# A nanobody against a DUF3223 domain

The surface covered by this nanobody was mostly β-strand, flanked by loops and a helix, and it mixed acidic, basic and hydrophobic side chains. It belonged to a DUF3223 domain-containing protein from Roseobacteraceae.

Target sequence: MARAQPVNIGGIDFPKKSAALAHFRGILYRFEFEERISGADEEFLNAAIERHPDYLAKTGVGIEHFFVGRGDFGTRCFWIRRIDGTEVRFSFKSCV

Starting nanobody: DVQLQESGGGSVQAGGSLTLSCTASGLISRISTMGWYRQAPGKERELIATISSSRIIDYKDSVQGRFIITRDNTGDNTKSTVTLQMNRLKPEDTAVYYCNTLDEYTDVRTWGQGTRVTVSS

This is the structural model for those sequences.
């Protein structure tokens, strides 16, 4: 049996990566397409994006807010609206 | 960079048809997806249709069967054009329609300026 690999993201302790992925999916399906993410979910994503290997490129000039948008093949995806009005999507799997 | 030019908006009576066009120029080889969104007064911008470079198409349920999205490269592959043929238009289709593109490498989304469609009853 593989050992569980606990992970802490945004001050939340997950017993393994699959639990963290489920948390991201929970946020992803809580919002409509193009809807701004707010509250504790926004705070979590602000912490989570720092784990993304391309976080500087994704953040750009600064994050205004996160929202849910389209991913590949019609899936749901997290997006950043930057303070300069540009928008970029990112993979939450890259944050774990 | 990609530049977008939208056209084809206007006013039409219910039951009529309009064709919207959006031409992307510049670094079109980086475009993975082109799409049409719309925004009615007081509402959120909503997806209407998308088409990928491999011609995978997705429609919002309320327009499926009435709207047809197509995509083609023109000008010796210097331009990519997406067209939205809108048939059997209803007053609830009244909105500003926005074309967009997605950059394949950066995942950055670029919007057109929008074109107004008004459908009178």
């Amino acid at each position: 049996m593989a050992r569980a690999q606990p992970v802490n993201i945004g001050g939340i302790d997950f017993p393994k990566k699959s639990a963290a992925l489920a948390h991201f999916r929970g946020i992803l399906y809580r919002f409509e397409f193009e809807e701004r993410i707010s509250g504790a979910d926004e705070e979590f994503l602000n912490a989570a994006i720092e784990r993304h290997p391309d976080y500087l490129a994704k953040t750009g000039v600064g994050i205004e807010h996160f929202f849910v948008g389209r991913g590949d093949f019609g899936t749901r995806c997290f997006w950043i609206r930057r303070i300069d009005g540009t928008e970029v999507r990112f993979s939450f799997k890259s944050c774990v | 960079d990609v530049q977008l030019q939208e056209s084809g908006g206007g006013s039409v009576q219910a039951g009529g048809s309009l064709t919207l066009s959006c031409t992307a120029s510049g670094l079109i080889s980086r475009i993975s997806t082109m799409g049409w969104y719309r925004q009615a007064p007081g509402k959120e911008r909503e997806l209407i249709a998308t088409i990928s470079s491999s011609r995978i198409i997705d429609y919002k349920d309320s327009v499926q069967g009435r709207f047809i999205i197509t995509r083609d490269n023109t000008g010796d592959n210097t331009k990519s054009t997406v067209t939205l043929q809108m048939n059997r238009l209803k007053p609830e289709d009244t909105a500003v329609y926005y074309c967009n593109t997605l950059d394949e490498y950066t995942d950055v989304r670029t919007w057109g300026q929008g074109t107004r469609v008004t459908v009178s009853s």

Residues are numbered sequentially along each chain, without an antibody numbering scheme. All structures and effects on binding were computed, and none was measured. Each trial mutated the best design so far, called the parent.

At the start, CDR3 lay along the target strand running from E87 to R89, with binder D107 and R109 hydrogen-bonded to it backbone to backbone. In the binder's framework, Y37 rested against target E34, L47 against target R70, and W111 made a hydrogen bond to target E87.

## CDR3 along the target strand

Trial 1 changed V to S at position 108 and R to S at position 109, and the binder was predicted to be a far weaker hit than the parent. V108 had packed against target V88, while R109 had formed salt bridges with target E34 and E87 and lain against W79. The variant could not be placed with confidence. Serine offers neither a hydrophobic surface nor a charge, so either mutation could have been responsible.

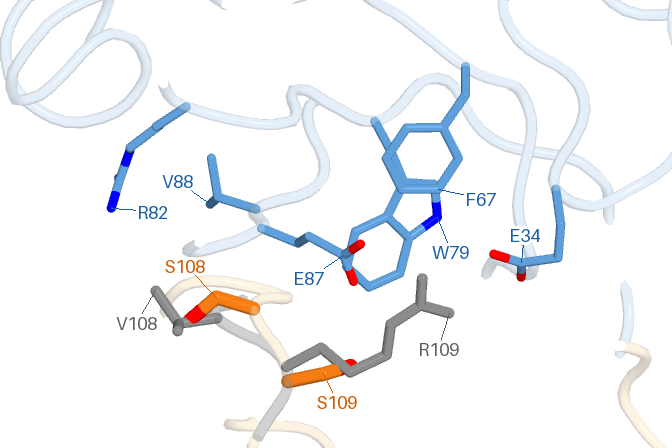
V108S and R109S laid onto the parent's pose near target E34, E87 and V88, with old side chains gray, new ones orange and target residues blue. Each close-up shows one of several predicted models, with close polar atoms joined by dashes; some don't hold up in repeat predictions, and the text doesn't count them.

Trial 2 changed L to R at position 102 and R to L at position 109, and the modelled result read as a large loss in affinity. L102 had only grazed target W79 and R89. No reliable pose emerged, but leucine at 109 could not pair with the target's glutamates, and an arginine at 102 evidently did not compensate.

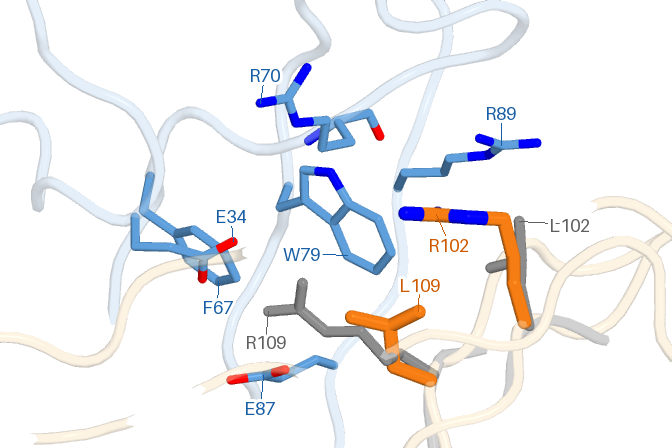
L102R and R109L laid onto the parent's pose, with target E34, W79, E87 and R89.

When trial 3 introduced D to S at position 107, predicted binding weakened sharply. D107 had made salt bridges with target K58 and R89 and packed against R89. With serine, the binder had no well-defined position. Serine retains the backbone groups needed for strand pairing, so the missing negative charge was the likelier cause.

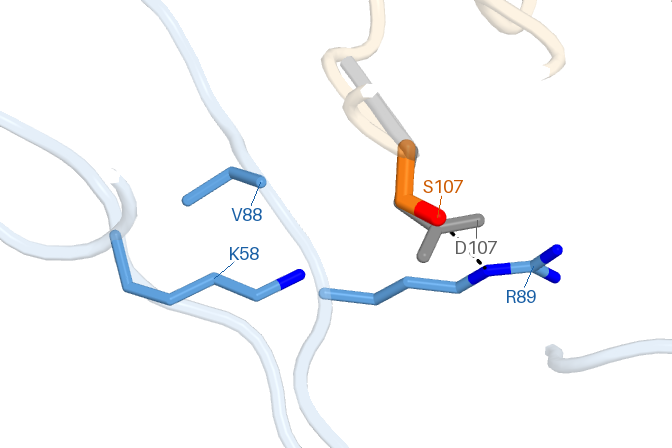
D107S beside target K58, V88 and R89.

With L to F at position 102 and R to K at position 109, the binder in trial 4 was expected to underperform the parent. Its pose was uncertain. Lysine kept the positive charge but lacked arginine's broad, flat guanidinium group, which may have been needed to span target E34 and E87. The bulkier phenylalanine could also have contributed.

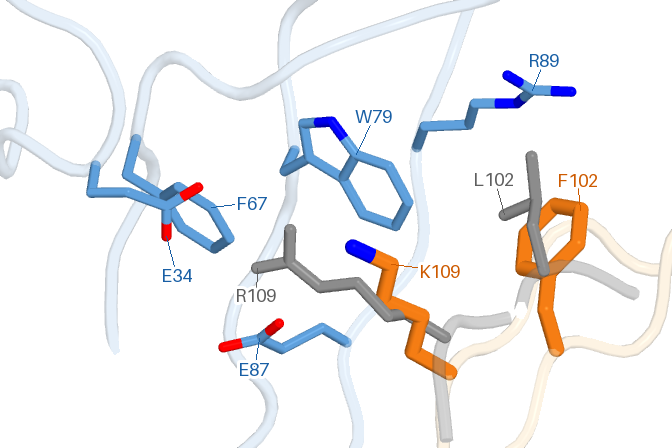
L102F and R109K with target E34, W79, E87 and R89.

## Position 107 and its CDR3 neighbors

Trial 5 changed D to E at position 107, giving a stronger predicted hit than the parent. E107 kept the salt bridges to target K58 and R89, as well as the packing and backbone hydrogen bond with R89. The unchanged contacts did not explain the gain, although the extra methylene may have let the carboxylate reach its partners more comfortably. E107 was carried forward.

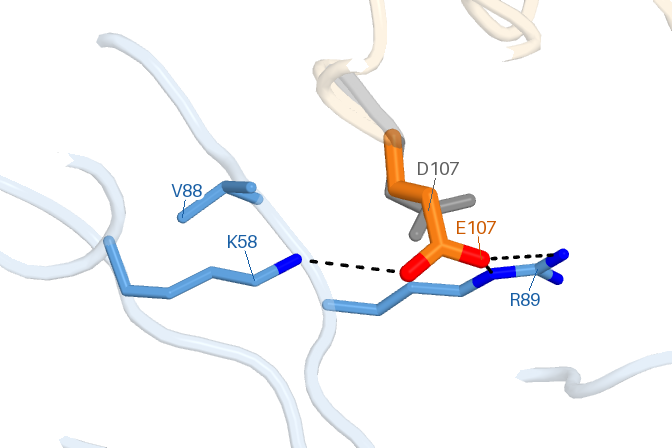
D107E beside target K58, V88 and R89.

Trial 6 changed T to V at position 106 and V to W at position 108, which pointed to a steep fall in computed affinity. T106 had only brushed target K58 and V88, whereas V108 had sat against V88. No dependable complex was obtained. Tryptophan may have been too large for a place that suited valine, but the loss of the threonine hydroxyl was not tested separately.

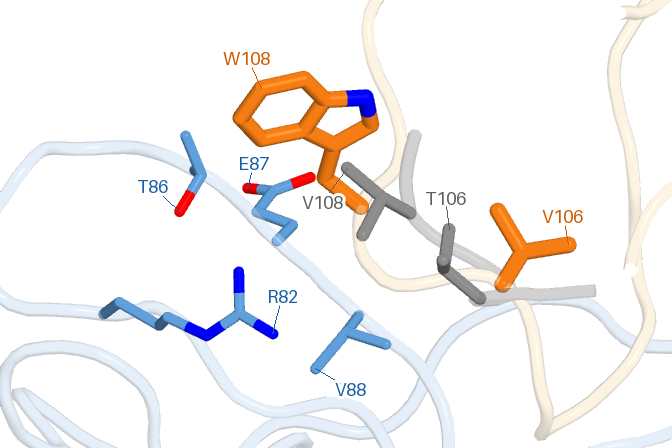
T106V and V108W with target R82, T86, E87 and V88.

Once trial 7 introduced E to P at position 107 and R to L at position 109, modelled binding became much weaker. The variant found no convincing pose. The mutations removed the charges facing target K58 and R89 on one side and E34 and E87 on the other. Proline also lacks the backbone NH used in strand pairing.

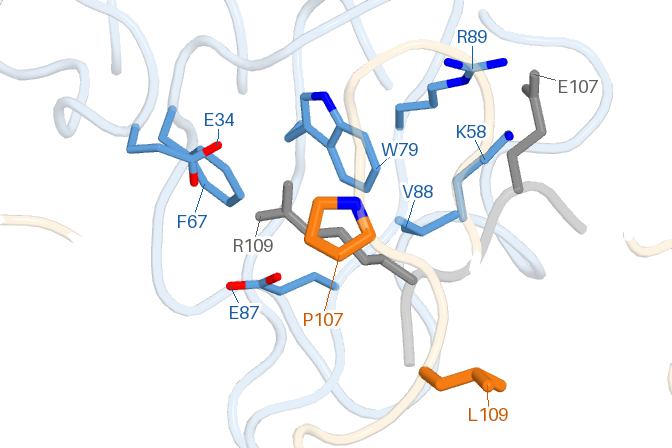
E107P and R109L laid onto the parent's pose, with target E34, K58, E87 and R89.

Carrying L to I at position 102 and R to H at position 109, the binder in trial 8 was expected to fall far behind the parent. Its placement was unresolved. Histidine is shorter than arginine and mostly neutral, so it probably could not replace the salt bridges to target E34 and E87. The isoleucine looked the milder mutation, though its effect was not isolated.

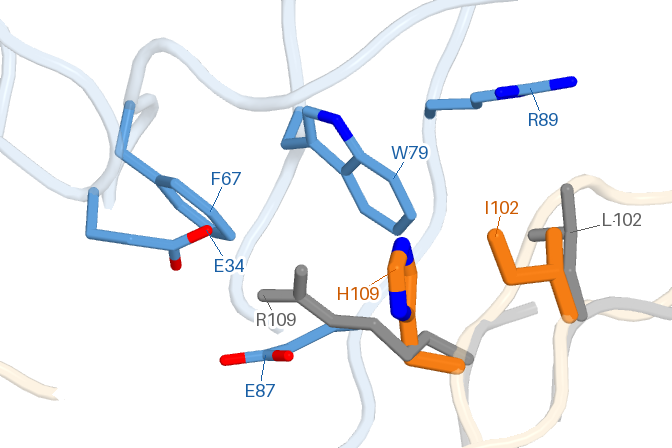
L102I and R109H laid onto the parent's pose, with target E34, W79, E87 and R89.

Trial 9 changed T to Q at position 106 and E to Q at position 107, yielding a much weaker predicted hit. No trustworthy pose remained. Glutamine has nearly the shape of glutamate without its charge, which suggested that target K58 and R89 called for a true anion. Q106 may have shared the blame.

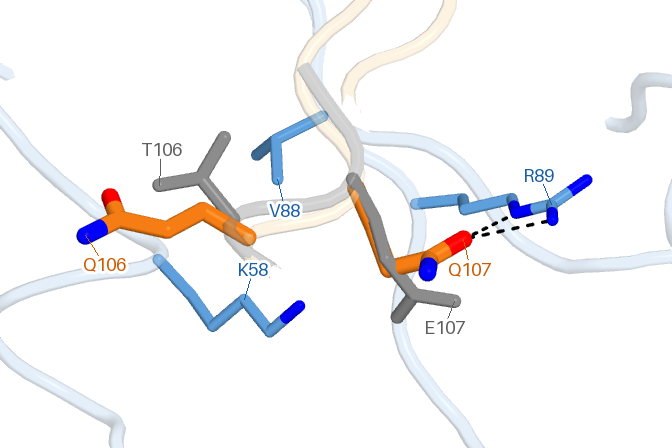
T106Q and E107Q beside target K58, V88 and R89.

Trial 10 changed D to N at position 103 and E to D at position 107, and the prediction indicated a loss in affinity. Position 103 made no lasting contact with the target in either form, and D107 held the same contacts with target K58 and R89 as E107 had. The result agreed with the preference for glutamate in trial 5, though an indirect effect of N103 remained possible.

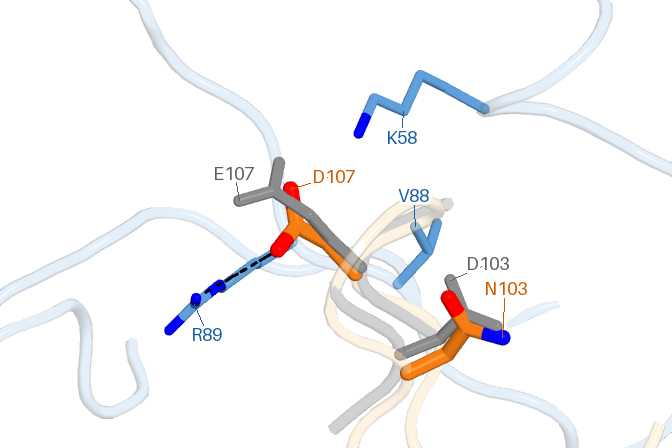
D103N and E107D, with target K58, V88 and R89.

When trial 11 introduced E to R at position 107, computed binding dropped steeply. The binder could not be positioned reliably. The mutation put a positive charge where glutamate had paired with target K58 and R89, presumably turning attraction into repulsion.

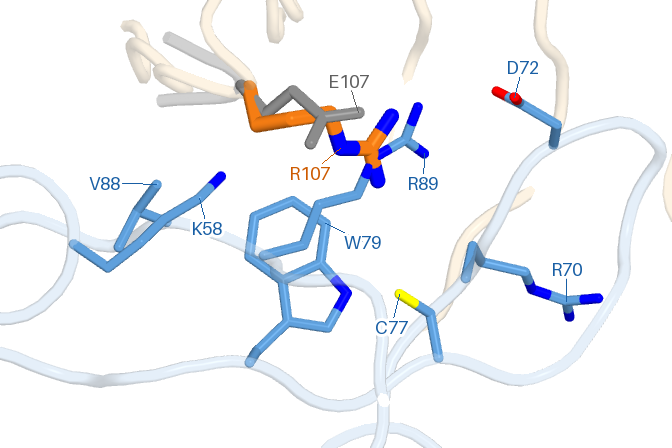
E107R laid onto the parent's pose, with target K58, W79, V88 and R89.

With E to M at position 107, the binder in trial 12 was expected to do far worse than the parent. Methionine packed against target W79, V88 and R89, but the salt bridges and the backbone hydrogen bond at this position disappeared. The binder also shifted, and its L47 lost contact with target R70. Hydrophobic packing was apparently a poor substitute for the charge pairing.

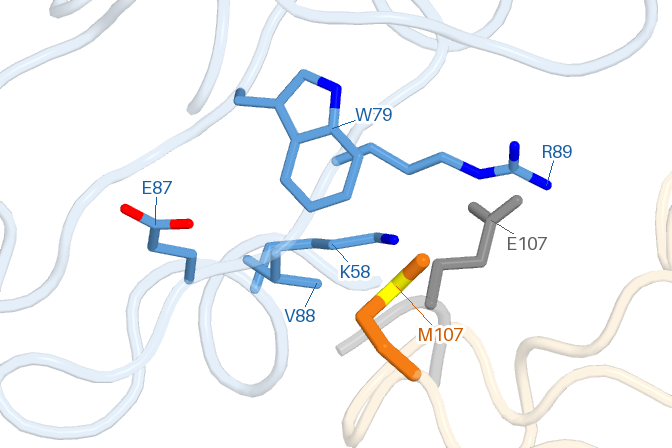
E107M with target K58, W79, V88 and R89.

## The CDR2 and CDR3 sides of the interface

Trial 13 changed I to Y at position 56 and I to L at position 57, producing a stronger predicted hit than the parent. Neither isoleucine had touched the target consistently. Y56 now packed against target F73 and hydrogen-bonded to its backbone, while L57 still made no stable contact. Binder D58 also gained a salt bridge with target R70. The tyrosine seemed the likelier contributor, anchoring CDR2 to a target loop, and both mutations were carried forward.

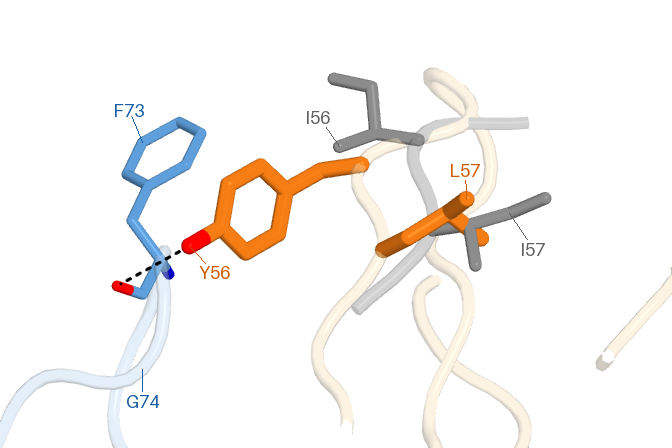
I56Y and I57L near target F73 and G74.

Trial 14 changed R to I at position 109, and the model implied a large loss in affinity. In this parent, R109 had paired with target E34 and E87 and packed against F67 and W79. Isoleucine left no credible pose. This single mutation showed that position 109 mattered by itself, and suggested that a short hydrophobic group could not do arginine's job.

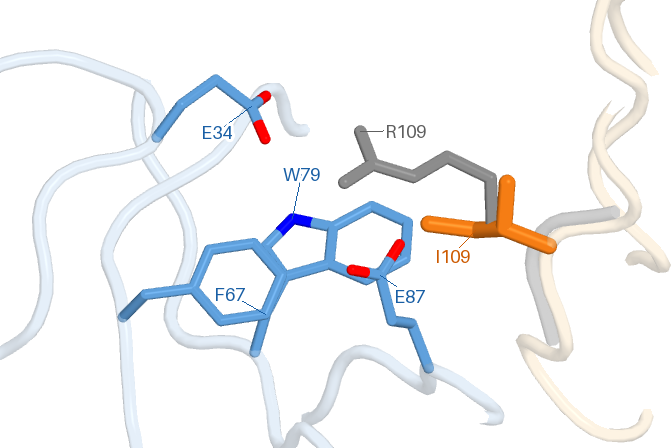
R109I laid onto the parent's pose, with target E34, F67, W79 and E87.

When trial 15 introduced Y to K at position 56, predicted binding weakened. Lysine only skimmed target F73, without the tyrosine's packing or hydrogen bond, and binder D58 lost its salt bridge to target R70. This supported a direct role for Y56, which may also have helped hold the rest of CDR2 in place.

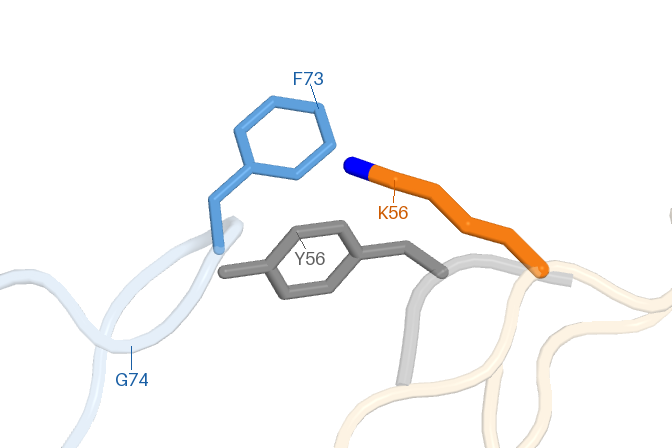
Y56K near target F73 and G74.

With Y to F at position 56 and L to E at position 102, the binder in trial 16 was expected to trail the parent. E102 gained packing and a salt bridge with target R89, but F56 had no sustained contact with the target. The ring seemed to need its hydroxyl to stay against target F73. The new salt bridge did not rescue the pair, and its own value remained unknown.

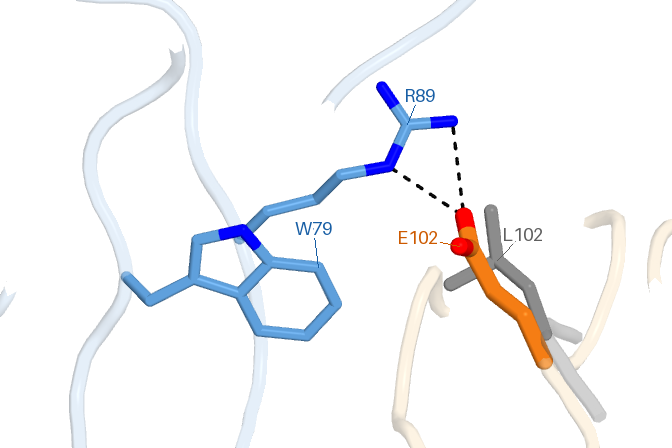
L102E beside target W79 and R89.

Trial 17 changed D to E at position 58 and E to K at position 104, and the binder was predicted to be a stronger hit than the parent. E58 kept the salt bridge to target R70, and position 104 made no persistent contact before or after. The contacts therefore left the gain unexplained. Better reach at 58 and altered charge around CDR3 were both plausible, and the two mutations were carried forward together.

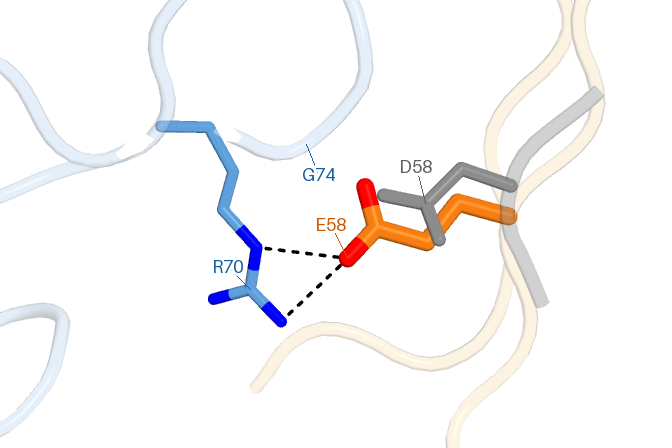
D58E near target R70 and G74.

Trial 18 changed Y to D at position 56, which read as a loss in modelled affinity. The packing and hydrogen bond with target F73 vanished, and aspartate formed no steady contact in their place. It was probably too short, and it had neither a ring nor a hydroxyl to offer.

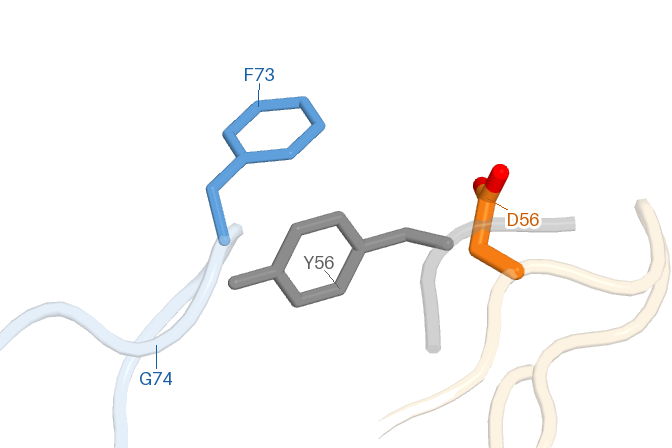
Y56D near target F73 and G74.

## The interface as a whole

The best design came from trial 17 and carried Y56, L57, E58, K104 and E107. Its interface was modelled with confidence, and it was predicted to bind far better than the starting nanobody.

Final nanobody: DVQLQESGGGSVQAGGSLTLSCTASGLISRISTMGWYRQAPGKERELIATISSSRYLEYKDSVQGRFIITRDNTGDNTKSTVTLQMNRLKPEDTAVYYCNTLDKYTEVRTWGQGTRVTVSS

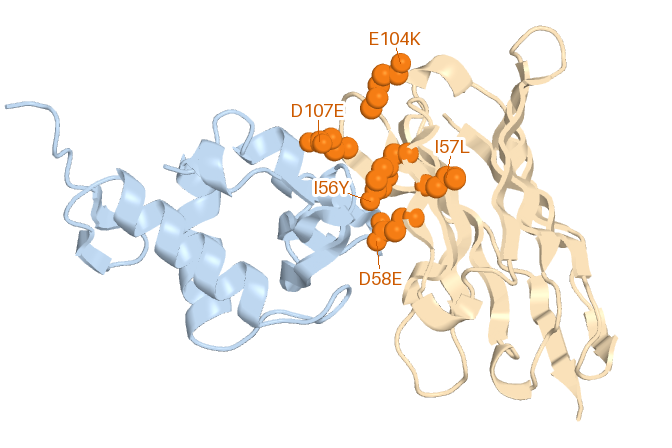
The final complex, with the target pale blue, the binder pale orange and the side chains that differ from the start as orange spheres.

The predictions favored a CDR3 paired with the target strand and matched to its charges. Binder position 107 needed an acid, preferably glutamate, facing target K58 and R89. Position 109 favored arginine, reaching target E34 and E87 and lying against W79. Between them, valine at 108 suited target V88, although its replacements were tested only alongside other mutations.

In CDR2, the predictions favored tyrosine at 56, with its ring and hydroxyl engaging target F73, and an acid at 58 facing target R70. Framework residues Y37, L47 and W111 kept their contacts in the final design but were never varied. The changes to avoid were neutralizing or reversing the charge at 107, replacing the arginine at 109 (probably even with lysine), and giving up the tyrosine at 56.